Substitutions in a nanobody designed against acylphosphatase

The target, acylphosphatase: MTVRVLVSGFVQGVGFRHFIKSNAQSLNIKGWVKNLPDGKVEAMLHGDEEKIEHLIAICKKGPFLSEVEDMRVEKIKSAEAFEKFEIIHS

The starting nanobody, numbered sequentially along its chain: QVQLVESGGGLVQAGGSLRLSCAASGITISDYALAWYRQDPGKQRALVARISSFGFERYDDSVKGRFTISRDNAKNTVHLQMNSLKPEDTAVYYCNAKQYLYGDNYWGQGTQVTVSS

All structures and binding outcomes here are predicted by computation rather than measured.

Problem: The starting nanobody is the first baseline, and with no reliable pose its contacts are unknown. What does T28N/F56L/Y100R, one substitution in each CDR loop, do?

Solution: Predicted binding is weaker. The variant also lacks a reliable pose, so no contact explains the loss.

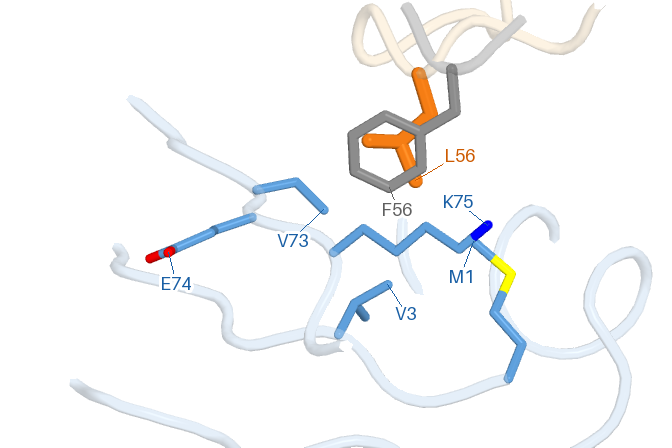
F56L near target M1, V3, V73 and K75, with the old side chain gray, the new one orange and target residues blue. The close-ups each come from a single predicted structure, whose polar contacts are dashed; some don't hold up in repeat predictions, and the text doesn't count them.

Problem: How does R50G/F56K, at two CDR2 positions with no established contacts, compare with the start?

Solution: It is inferior by the score. Its placement remains uncertain, and neither substitution can be singled out.

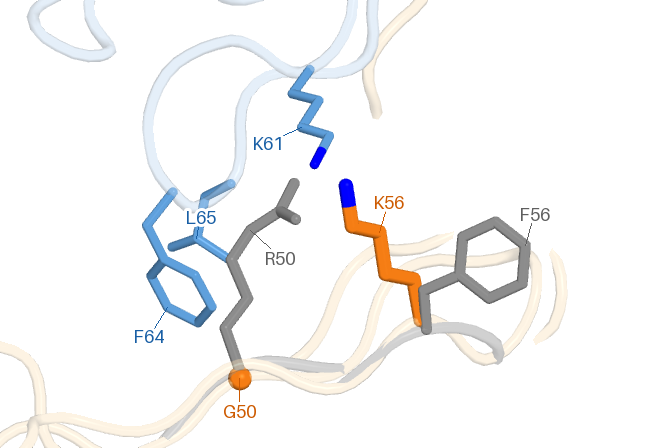
R50G/F56K near target K61, F64 and L65, with the old binder laid onto the new pose.

Problem: F54M exchanges a CDR2 ring for a flexible hydrophobic chain. Does the prediction move?

Solution: Predicted binding is essentially unchanged. No dependable pose emerges, and the start remains the baseline.

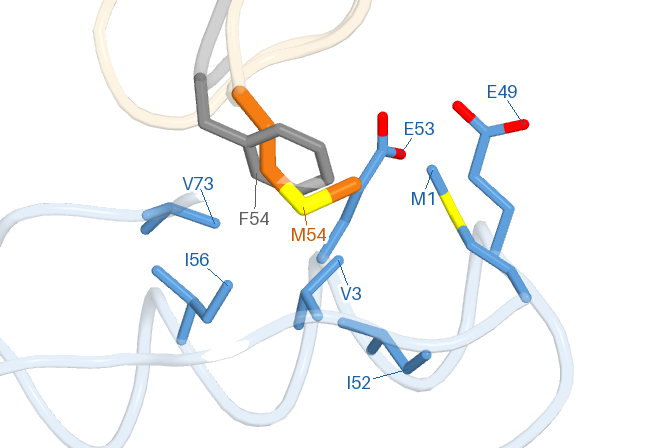
F54M beside target I52, E53, I56 and V73.

Problem: Y100M makes a similar exchange in CDR3, where the tyrosine's partners are unknown. What follows?

Solution: It is expected to enhance affinity and becomes the baseline. A credible pose appears, with M100 against target E50 and E53. Flexible methionine may fit this helix surface better than a rigid ring.

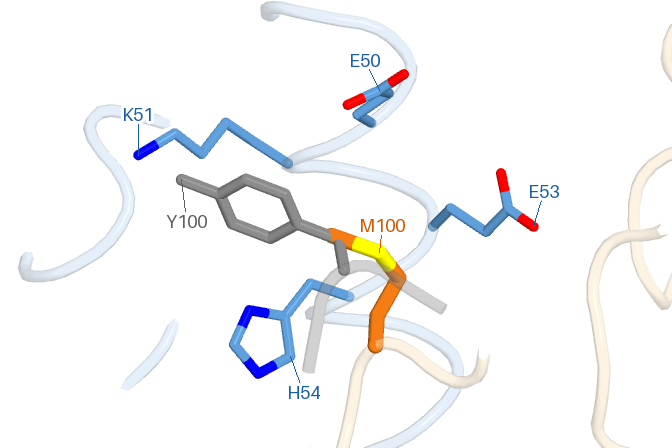
Y100M beside target E50, E53 and H54.

Problem: In CDR2, S52 grazes target E53, S53 grazes target E53 and K60, and F54 rests on target E53, I56 and V73. How does S52G/S53T/F54M fare?

Solution: Predicted binding is stronger, and all three substitutions carry forward. G52 still grazes target E53, T53 makes a backbone hydrogen bond to it, and M54 adds target I52 to the ring's former contacts. CDR2 may sit more snugly, but the credit cannot be divided; F54M alone makes no clear difference in the starting design.

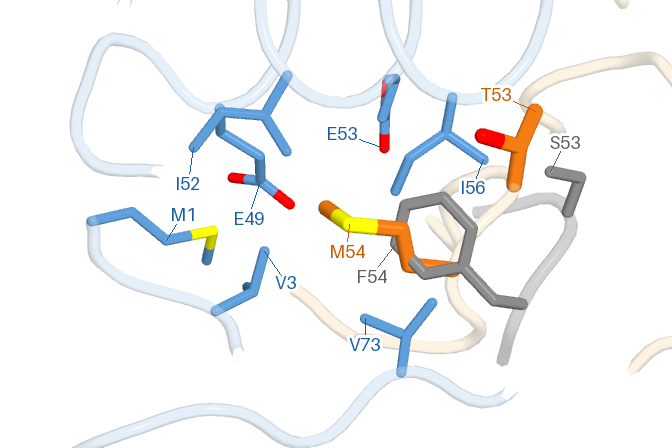
S53T/F54M beside target I52, E53, I56 and V73.

Problem: Binder R50 forms salt bridges with target E49 and E53 and leans on target E50. G52 brushes target E53, while F56 covers target M1, V3, V73 and K75. What does R50I/G52Y/F56E do?

Solution: It is expected to reduce affinity sharply. The pose becomes unreliable, plausibly because the variant removes a positive charge facing glutamates, crowds the loop and puts an acid on a partly hydrophobic patch.

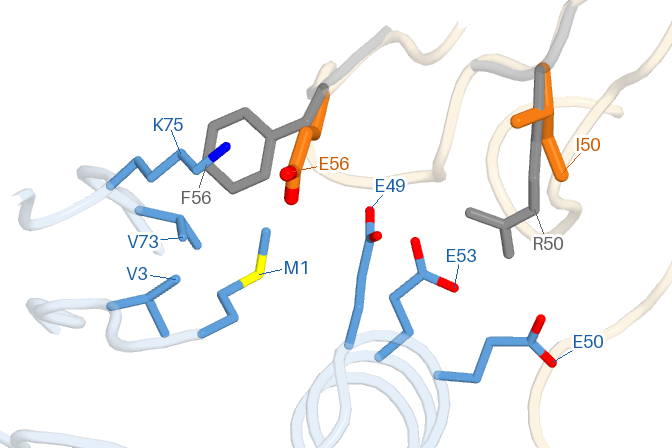
R50I/F56E laid onto the earlier pose, near target M1, V3, E49, E53 and K75.

Problem: R58 in CDR2 forms a salt bridge with target E49. What is the effect of R58Y?

Solution: The variant is inferior by the score. Y58 has no lasting contact, so the missing charge pair is the likely cause. Binder M100 and L101 gain packing against target H54, but F56, M100 and L101 lose target V73, E53 and K61, respectively.

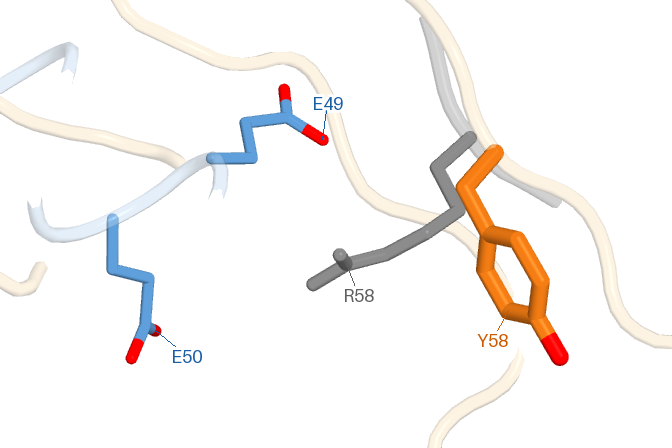
R58Y near target E49 and E50.

Problem: Neither S30 in CDR1 nor Q99 in CDR3 consistently touches the target. How does S30K/Q99D compare?

Solution: Superior by the score, it becomes the baseline. Neither new residue makes a persistent contact, but M100 gains a backbone hydrogen bond to target H54, while F56 loses target V73. An indirect effect on loop shape is possible, though the contacts do not settle it.

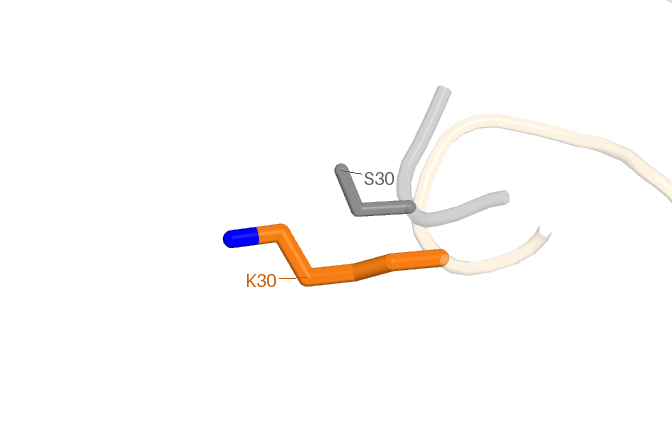
S30K, with no target residue close enough to draw.

Problem: A33 in CDR1 brushes target E53, R50 bridges target E49 and E53, and L101 in CDR3 lies against target A57, I58 and K61. What happens with A33L/R50Q/L101F?

Solution: Predicted binding is much weaker, and no trustworthy pose remains. Losing the arginine's charge is a plausible cause, although either enlarged side chain could also interfere.

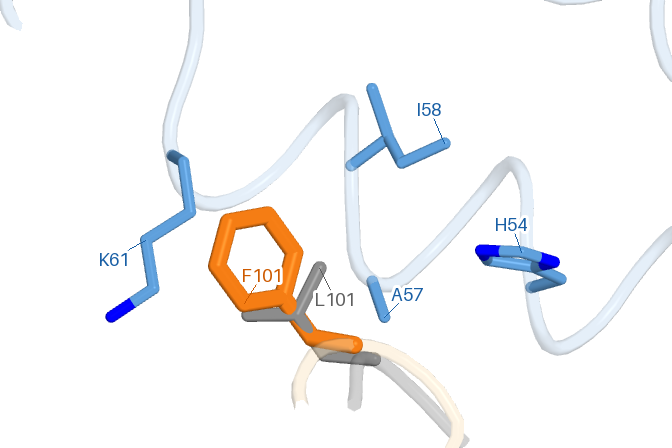
L101F beside target H54, A57, I58 and K61.

Problem: R50K replaces the arginine bridging target E49 and E53 with another positive residue. What is the result?

Solution: The variant is far inferior by the score. K50 bridges only target E53, and binder R58 loses a salt bridge that the baseline makes with target E50. Arginine's broad guanidinium group probably spans neighboring glutamates in a way that lysine's single amine cannot.

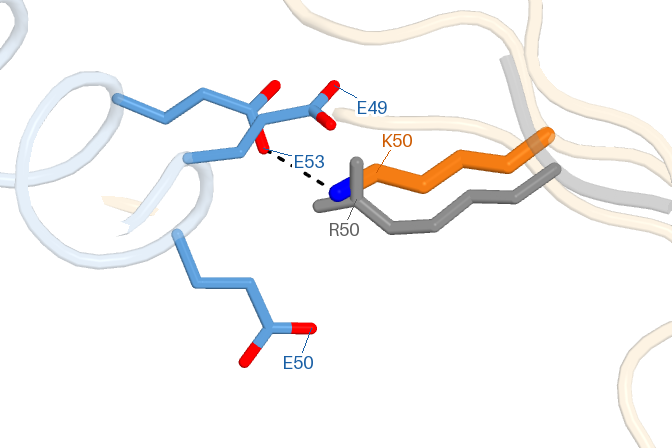
R50K beside target E49, E50 and E53.

Problem: Binder T53 has a backbone hydrogen bond to target E53, L101 contacts target A57, I58 and K61, and Y102 just reaches that lysine. How does T53L/L101A/Y102L fare?

Solution: Predicted binding is far weaker. L53 keeps the hydrogen bond and presses on target E53 and A57, and L102 settles against target K61. However, A101 reaches only target A57, and R50 loses target E49 and E50. These losses seem to outweigh the added packing.

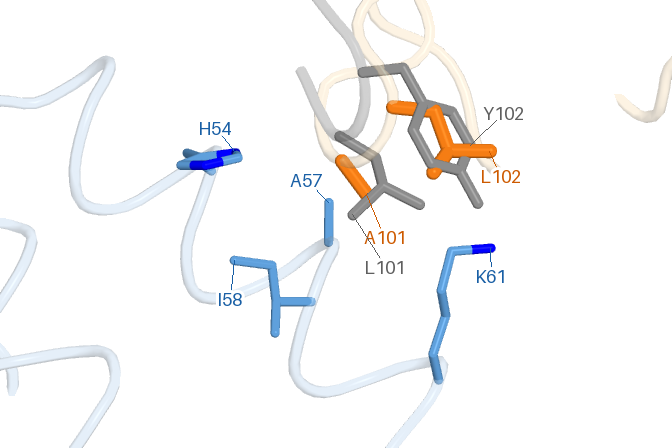
L101A/Y102L beside target A57, I58 and K61.

Problem: Binder A33 lightly touches target E53, K98 in CDR3 forms a salt bridge with target E50, and L101 covers target A57, I58 and K61. What does A33E/K98R/L101R do?

Solution: It is expected to reduce affinity greatly. With no reliable pose, explanations are tentative: E33 may repel target E53, and R101 may suit leucine's largely nonpolar site poorly.

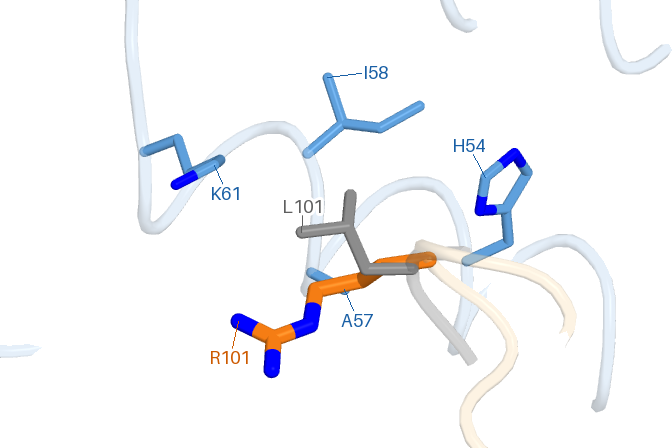
L101R laid onto the earlier pose, near target A57, I58 and K61.

Problem: L101S alone puts a small polar residue where leucine meets target A57, I58 and K61. Which way does the prediction go?

Solution: Predicted binding is weaker. S101 makes a backbone hydrogen bond to target H54, and Y102 picks up target I58, but these apparently do not replace leucine's hydrophobic packing.

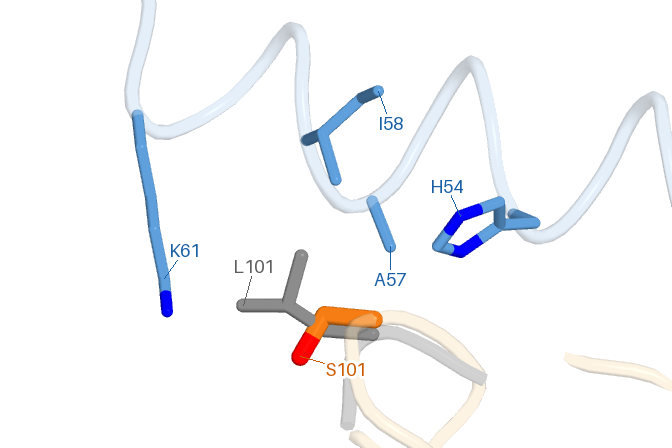
L101S beside target H54, A57, I58 and K61.

Problem: Binder G52 skims target E53, and T53 hydrogen-bonds to it. What comes of G52V/T53I?

Solution: By the score, it is far inferior. Both new residues lie against target E53, and I53 keeps the hydrogen bond while adding target I56 and A57. Yet R50 loses target E49 and E50, and R58 loses target E50, suggesting that the bulk displaces the arginines.

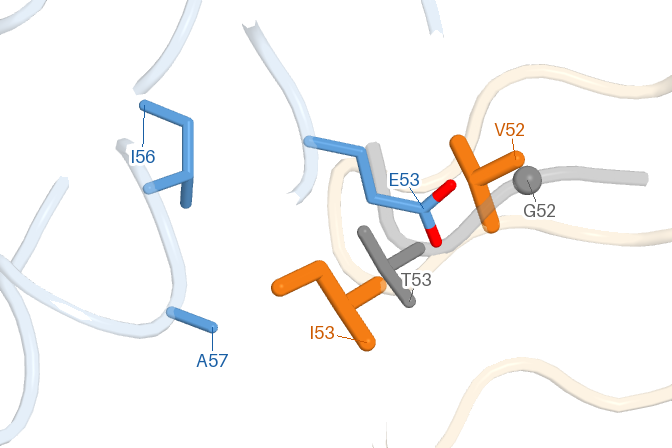
G52V/T53I beside target E53, I56 and A57.

Problem: Binder M54 contacts target I52, E53, I56 and V73; M100 contacts target E50, E53 and H54; and L101 contacts target A57, I58 and K61. How does M54V/M100Q/L101I compare?

Solution: Predicted binding is much weaker. V54 keeps only target I56, Q100 loses target E50, and I101 trades target I58 and K61 for H54. The binder's T53 hydrogen bond disappears, and R50 and R58 both lose target E50. Valine's shorter reach may contribute, but its effect is not isolated.

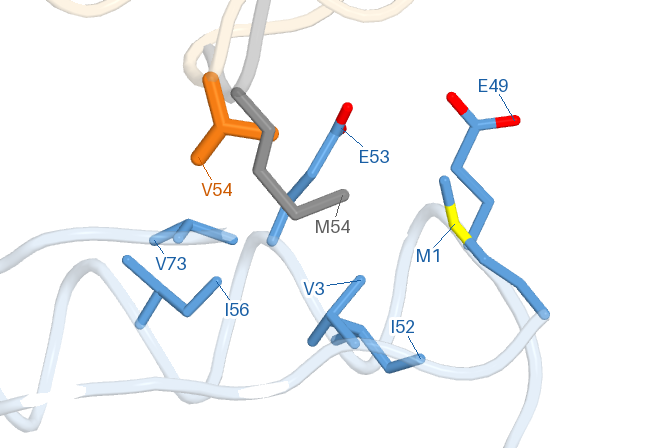
M54V near target I52, E53, I56 and V73.

Problem: Binder G52 grazes target E53, M54 sits in the patch around target I52 and I56, and L101 rests on target A57, I58 and K61. What does G52A/M54F/L101Q do?

Solution: It is expected to reduce affinity markedly. Q101 keeps leucine's partners, but F54 misses target I52, A52 presses on target E53, and T53 loses its hydrogen bond. Even an added methyl group may shift CDR2, though the other substitutions could share the blame.

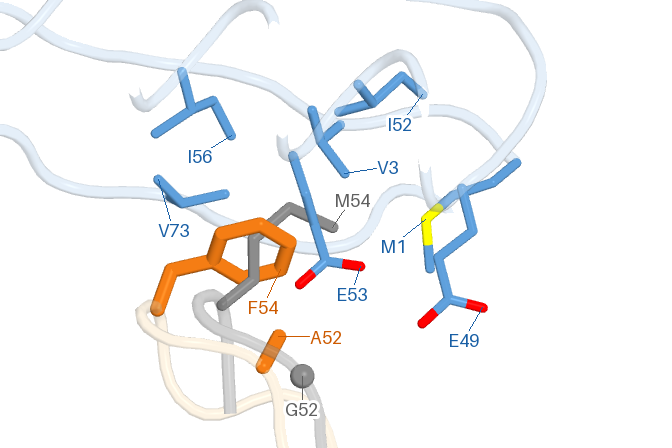
G52A/M54F beside target I52, E53, I56 and V73.

Problem: G52K places a positive side chain where glycine brushes the negative target E53. How does it fare?

Solution: The variant is far inferior by the score and cannot be placed with confidence. Room probably matters more than complementary charge here, or the loop may need glycine's backbone freedom.

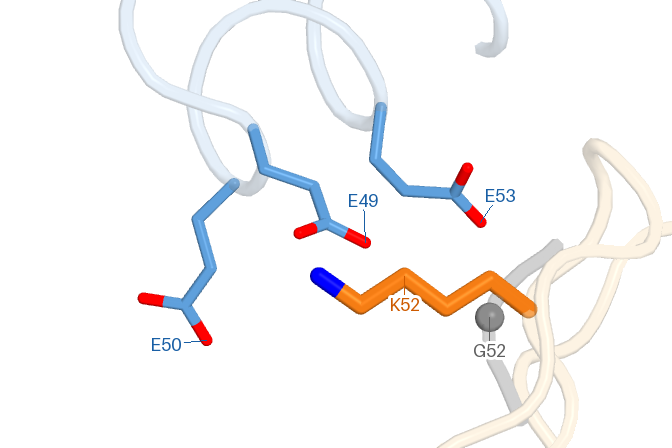
G52K near target E49, E50 and E53.

The best design carries S30K/S52G/S53T/F54M/Q99D/Y100M. Its predicted binding is far stronger than that of the start, and its interface is modelled with moderate confidence.

Its sequence: QVQLVESGGGLVQAGGSLRLSCAASGITIKDYALAWYRQDPGKQRALVARIGTMGFERYDDSVKGRFTISRDNAKNTVHLQMNSLKPEDTAVYYCNAKDMLYGDNYWGQGTQVTVSS

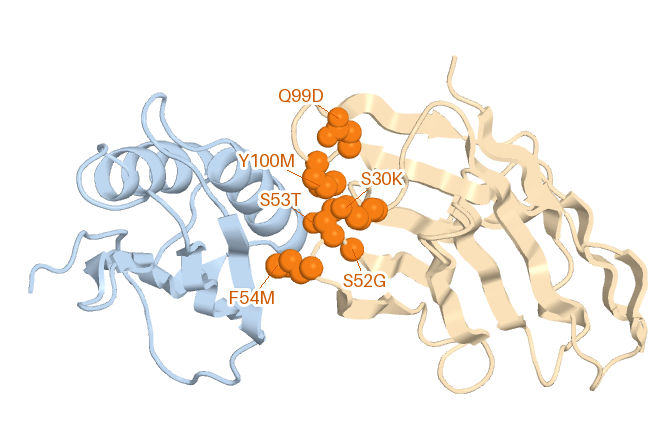
The final complex, with the target pale blue, the binder pale orange and side chains that differ from the start as orange spheres.

The predictions favor a binder that meets the target's acidic helix with well-placed positive charges: R50 bridging target E49 and E53, R58 bridging target E49 and E50, and K98 pairing with target E50. At binder position 50, even lysine falls well short of arginine.

Around these charges, they favor hydrophobic side chains with enough reach: M54 on target I52, I56 and V73, F56 on target M1 and K75, M100 along target E50 and E53, and L101 on target A57, I58 and K61. Binder T53 and M100 add backbone hydrogen bonds to target E53 and H54, respectively.

The predictions argue against enlarging binder G52, replacing R50 or R58, shrinking L101, or gaining packing at the cost of the salt bridges.